# Fitting a nanobody to a bacterial DUF2442 protein

How does a binder cover a surface where hydrophobic side chains lie among acidic ones? Shielding nonpolar groups from water is generally favorable, but burying a carboxylate is costly unless it finds a polar partner. This is the problem posed by a site on our target, a bacterial DUF2442 domain-containing protein.

Target sequence: MIPKVIEIKPLEGYRLWLRFHDGTSGTVDLSAELWGPMFEPLKDKNLFAQATIDPELETVTWPNGADLAPEFLYQQTVQS

Starting nanobody sequence: EVQLVESGGGLVQAGGSLRLSCVASGITVSKSWLAWYRQPPGNERDWVATIRHDSTNYADSVKGRFTVSRDNAKNTLYLQMNSLEPEDTATYYCWDKRNKIWGQGTLVTVSS

None of these binders has been made or assayed, so structures and binding effects alike are computed predictions. Numbering runs sequentially along each chain and follows no antibody scheme.

The starting nanobody meets the target's L57 and the stretch from D67 to F72 using both its binding loops (CDRs) and its framework. Each variant is built from and compared with the reference, the best design so far.

## 1. H53S

Replacing H53 in the binder's CDR2 with serine is predicted to be harmless. Histidine rests against the target's M38 and hydrogen-bonds to D67 and the G65 backbone, while serine makes no lasting contact. Those bonds may repay little more than the cost of displacing water. With nothing gained, the starting design remains the reference.

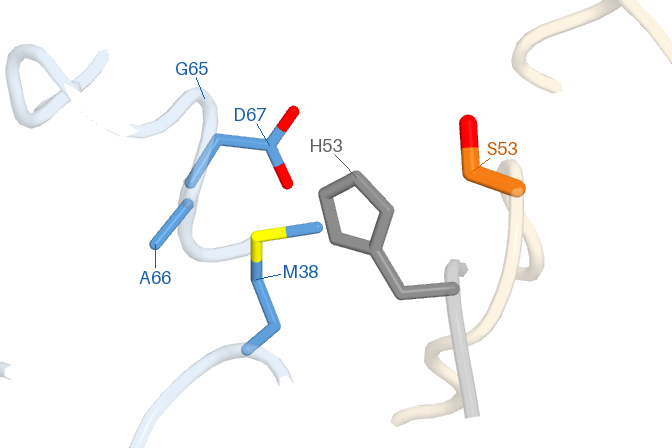
H53S beside target M38, G65, A66 and D67, with the old side chain gray, the new one orange and target residues blue. These views use one predicted model apiece and draw its polar contacts as dashes; the text follows the consensus of the predictions, so the two can differ.

## 2. R52Q and D54G

Together, the CDR2 replacements R52Q and D54G are computed to be unfavorable. Binder R52 forms a salt bridge with target D67, whereas neutral glutamine only grazes D67, L68 and A69. Binder position 54 goes from no stable contact to brushing target M38. The lost charge pair is the likelier cause, although this variant cannot separate the two changes.

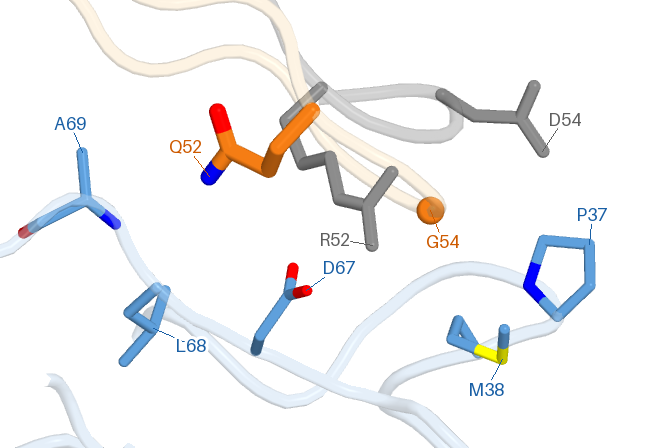
R52Q and D54G near target P37, M38, D67, L68 and A69.

## 3. S32A and A59G

Combining S32A in CDR1 with A59G in CDR2 is predicted to be helpful. The contacts do not explain why: binder position 32 has no persistent partner in either form, and position 59 only skims target Q75 before and after. Neither replacement can be credited alone, and both enter the reference.

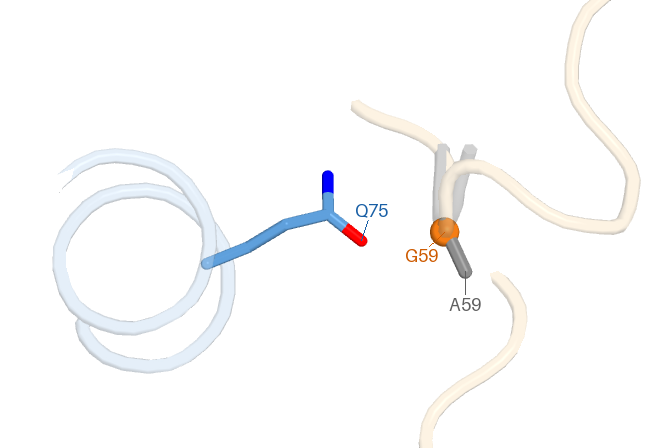
A59G next to target Q75.

## 4. G59D

G59D in CDR2 is predicted to be harmful. Aspartate, like glycine, hardly reaches target Q75, so direct contacts offer no explanation. An added negative charge may be unwelcome near an acidic target, or the binder's backbone may prefer glycine here. Glycine stays.

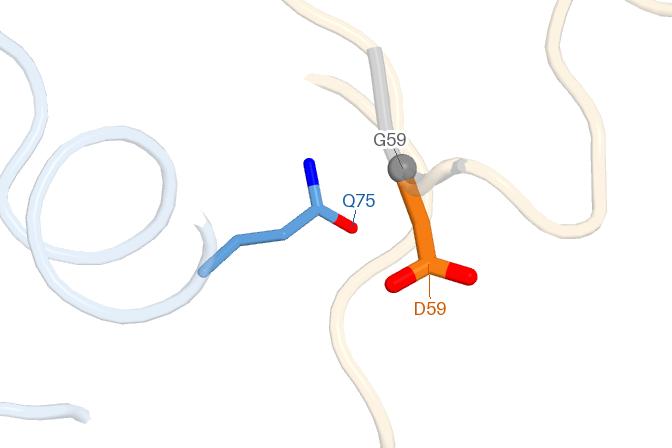
G59D alongside target Q75.

## 5. N57P

The CDR2 replacement N57P is computed to be favorable and is carried forward. Both asparagine and proline lie against target F72. Proline's nonpolar ring plausibly suits that aromatic neighbor better than an amide does, and its restricted backbone may also steady the loop.

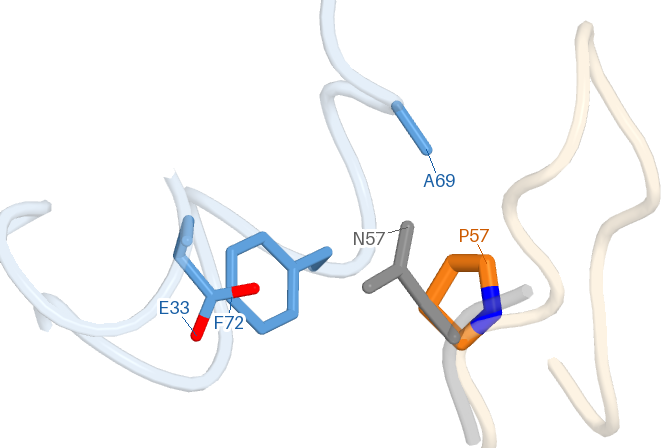
N57P with target E33, A69 and F72.

## 6. G59D with P57 in place

On the reference that now carries P57, G59D is again computed to be unfavorable. Contact with target Q75 remains marginal for either residue. The repeat suggests a penalty that does not depend on whether binder position 57 is asparagine or proline, and G59 is retained.

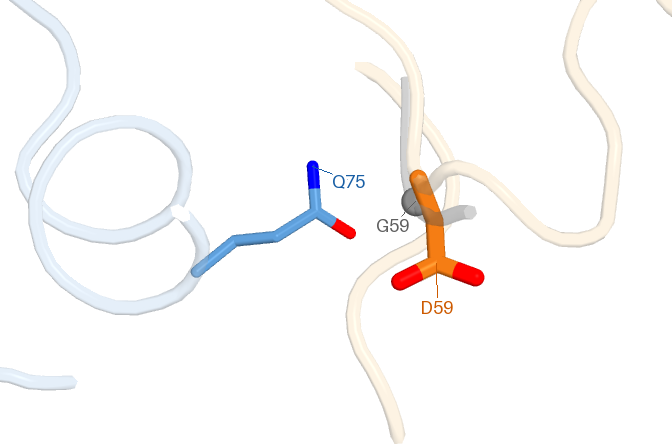
G59D and the nearby target residue Q75.

## 7. W33H

In CDR1, W33H is predicted to be very harmful. Tryptophan spreads across target L57, T59, D67, L68, A69 and P70, while histidine reaches only L57 and D67, hydrogen-bonding to the latter. Binder K97 also loses its contact with target P70 and its bond to the L57 backbone.

New salt bridges link binder R98 and K100 to target E56 and E58, respectively, but apparently cannot make up for the broad indole surface. The reference keeps tryptophan.

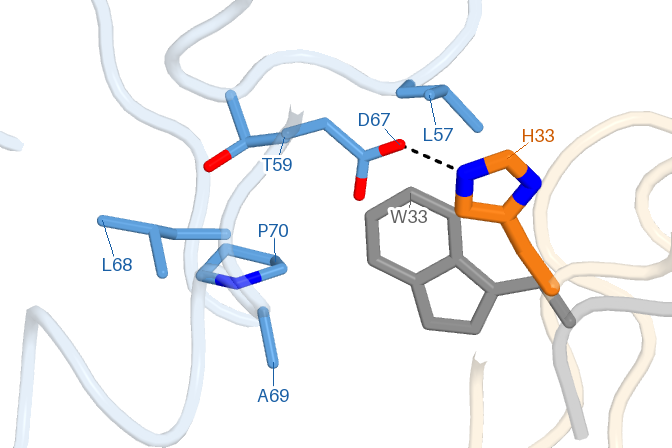
W33H among target L57, T59, D67, L68, A69 and P70.

## 8. H53Y

Tyrosine in place of CDR2's H53 is computed to be unfavorable and is not kept. In this reference, histidine touches target M38 and hydrogen-bonds to D67. Tyrosine leans on both but bonds to the G65 backbone instead. Since serine gives up the D67 bond without penalty, the difficulty more likely lies in accommodating the larger ring.

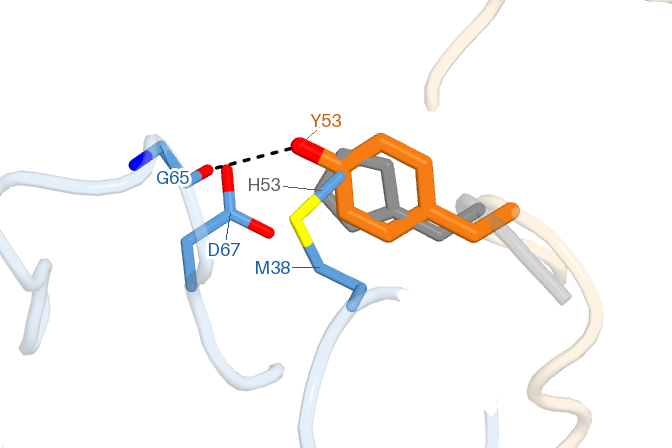
H53Y near target M38, G65 and D67.

## 9. K97S

Shortening a CDR3 side chain through K97S is predicted to be strongly harmful. Lysine lies along target L57 and P70 and hydrogen-bonds to the L57 backbone. With serine, the binder cannot be placed reliably, so its new contacts are unknown. Lysine, which stays, probably suits this spot by combining a long hydrocarbon stem with a polar tip.

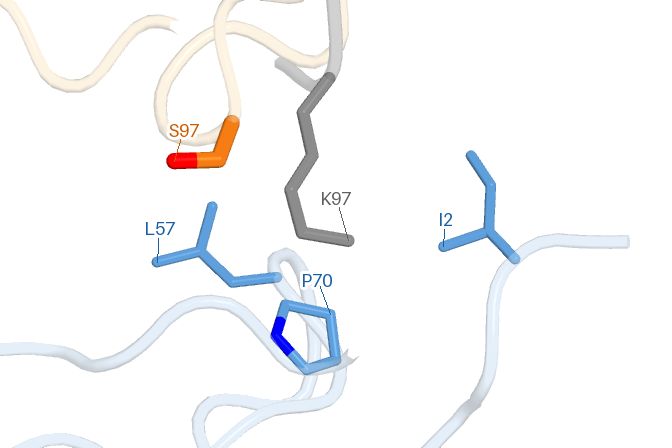
K97S with target I2, L57 and P70.

## 10. T50V

T50V in CDR2 is computed to be highly unfavorable. Threonine sits against target A69; valine keeps that contact and adds E71, while binder W33 loses touch with target T59. The side chains are similar in size, so exchanging a hydroxyl for a methyl may crowd a carboxylate with nonpolar surface or disturb the tryptophan. Threonine is retained.

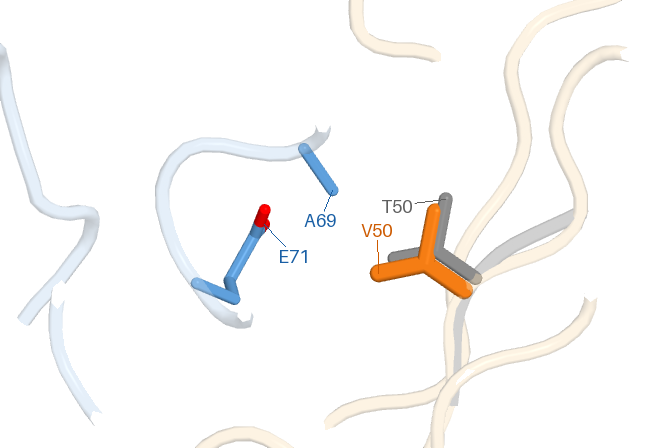
T50V beside target A69 and E71.

## 11. S55K

Introducing lysine into CDR2 through S55K is predicted to be helpful. Serine has no lasting partner, but lysine reaches target E33, forming a salt bridge and a hydrogen bond to its backbone. It also nestles against E33, W35, F39 and L68. The charged tip and nonpolar stem appear to match both sides of this site's chemistry. K55 joins the reference.

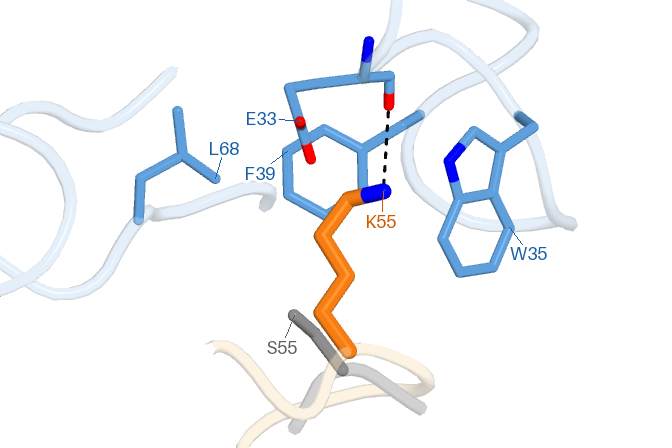
S55K among target E33, W35, F39 and L68.

## 12. H53G

Removing a CDR2 side chain with H53G is predicted to be harmless. Histidine's contacts with target M38 and F39 disappear, along with its bonds to G65 and D67, and binder K55 loses its close fit against target E33. As with serine, the lesson seems to be that a well-connected residue can contribute little overall. The reference is unchanged.

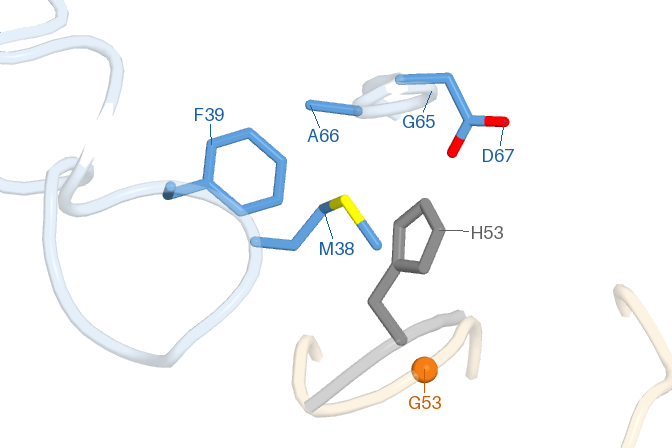
H53G with target M38, F39, G65, A66 and D67.

## 13. W33I

W33I in CDR1 is computed to be strongly unfavorable. Of the target patch that tryptophan covers, isoleucine retains only L57. Binder H53 also parts from target M38 and F39, and binder K97 from target P70, although binder K100 gains a salt bridge to target E58. Taken with histidine, this suggests that neither hydrophobicity nor a small ring replaces a large, flat surface. W33 stays.

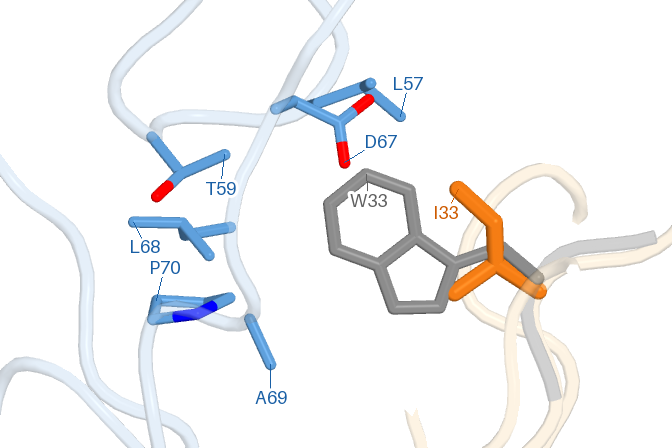
W33I facing target L57, T59, D67, L68, A69 and P70.

## 14. R52A

Trimming CDR2's R52 to alanine is predicted to be very harmful. The salt bridge to target D67 vanishes, and the binder's H53 and K55 lose some of their packing. Binder R98 pairs with D67 instead, without rescuing the design, which implies that the placement of the charge matters. Arginine remains at position 52.

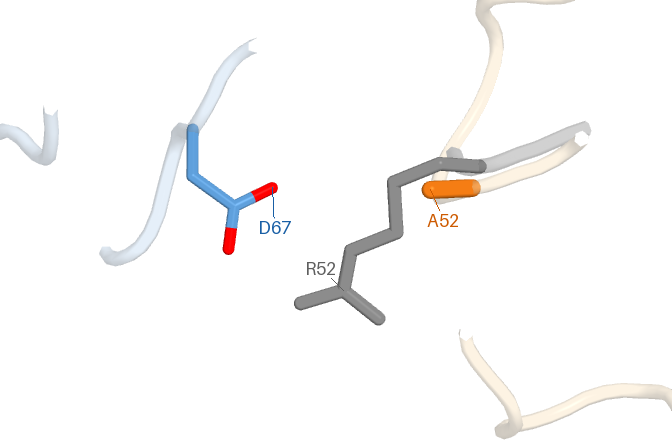
R52A opposite target D67.

## 15. R52K and Y58L

The CDR2 pair R52K and Y58L is computed to be unfavorable and is set aside. Lysine preserves the salt bridge to target D67, and leucine preserves the bond from the binder's backbone to target Q75. Binder H53 loses contacts with target M38, F39 and D67, though earlier variants suggest these are dispensable. Arginine's geometry or tyrosine's ring may matter, but the pair cannot tell us which.

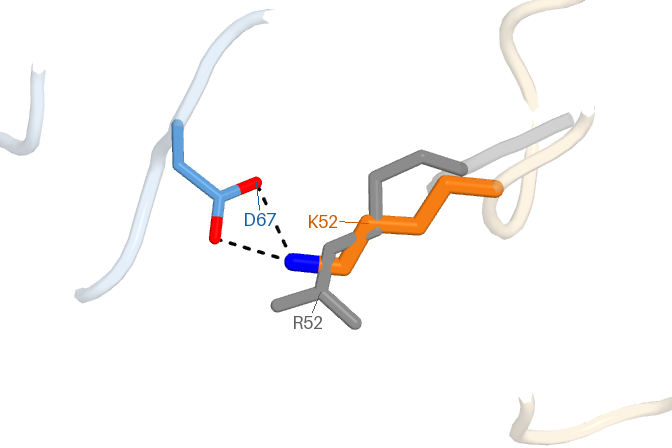
R52K beside target D67.

## 16. D54I and W95F

D54I in CDR2 with W95F in CDR3 is predicted to be severely harmful. In the reference, binder D54 only brushes target W35 and P37, while binder W95 rests on target I2. The variant yields no trustworthy binding arrangement. Reduced coverage of I2 or an altered CDR2 shape could be responsible, and neither replacement is kept.

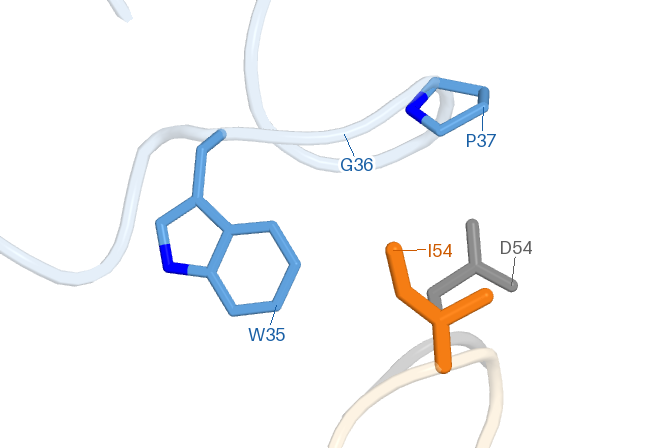
D54I near target W35, G36 and P37.

## 17. T50R and K55M

Made together in CDR2, T50R and K55M are computed to be highly unfavorable, leaving the reference as it is. The variant's position on the target is uncertain. Arginine may be too bulky where threonine meets target A69, and methionine cannot reproduce lysine's salt bridge to target E33, but the blame cannot be divided between them.

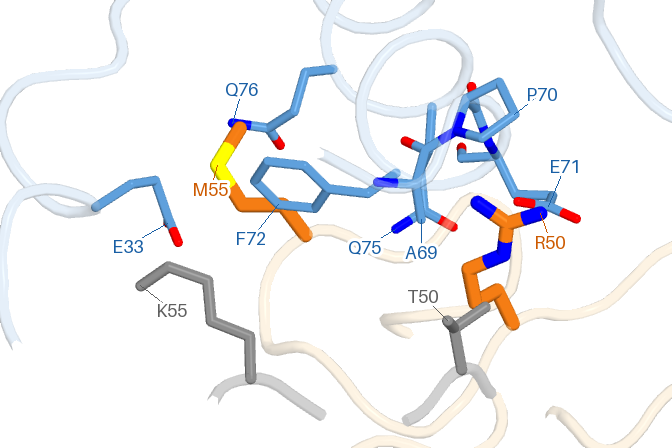
T50R and K55M, overlaid on the reference pose, with target E33, A69, P70, E71, F72, Q75 and Q76.

## The resulting design

The best design overall is variant 11, which carries S32A, S55K, N57P and A59G. It is computed to be far more favorable than the start, and its interface is modelled with confidence.

Final sequence: EVQLVESGGGLVQAGGSLRLSCVASGITVSKAWLAWYRQPPGNERDWVATIRHDKTPYGDSVKGRFTVSRDNAKNTLYLQMNSLEPEDTATYYCWDKRNKIWGQGTLVTVSS

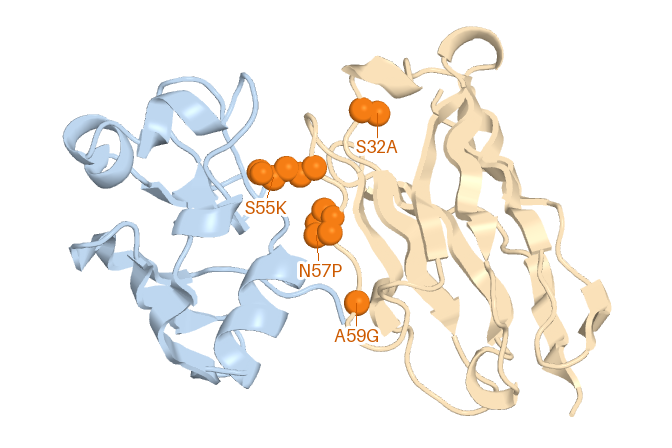
The whole final complex, with the target pale blue, the binder pale orange and side chains that differ from the start as orange spheres.

## What this target asks of a binder

The predictions favor broad packing combined with well-placed positive charges. On the binder, that means tryptophan at 33 over the target's L57, T59 and D67 to P70, arginine at 52 facing D67, and lysine at 97 along L57 and P70. They also favor lysine at 55 reaching target E33 and its hydrophobic neighbors, small, polar threonine at 50, and proline at 57 against target F72. Binder A32 and G59 are supported as a pair.

Around these, the binder's Y37, W47, W95 and W102 cover target I2, E71 and F72, while its Y58 backbone and D60 bond to target Q75. No variant isolates their contributions.

Binder position 53 tolerates small residues. The choices predicted to be worth avoiding are tyrosine there, aspartate at 59, valine at 50, and smaller side chains at 33, 52 or 97.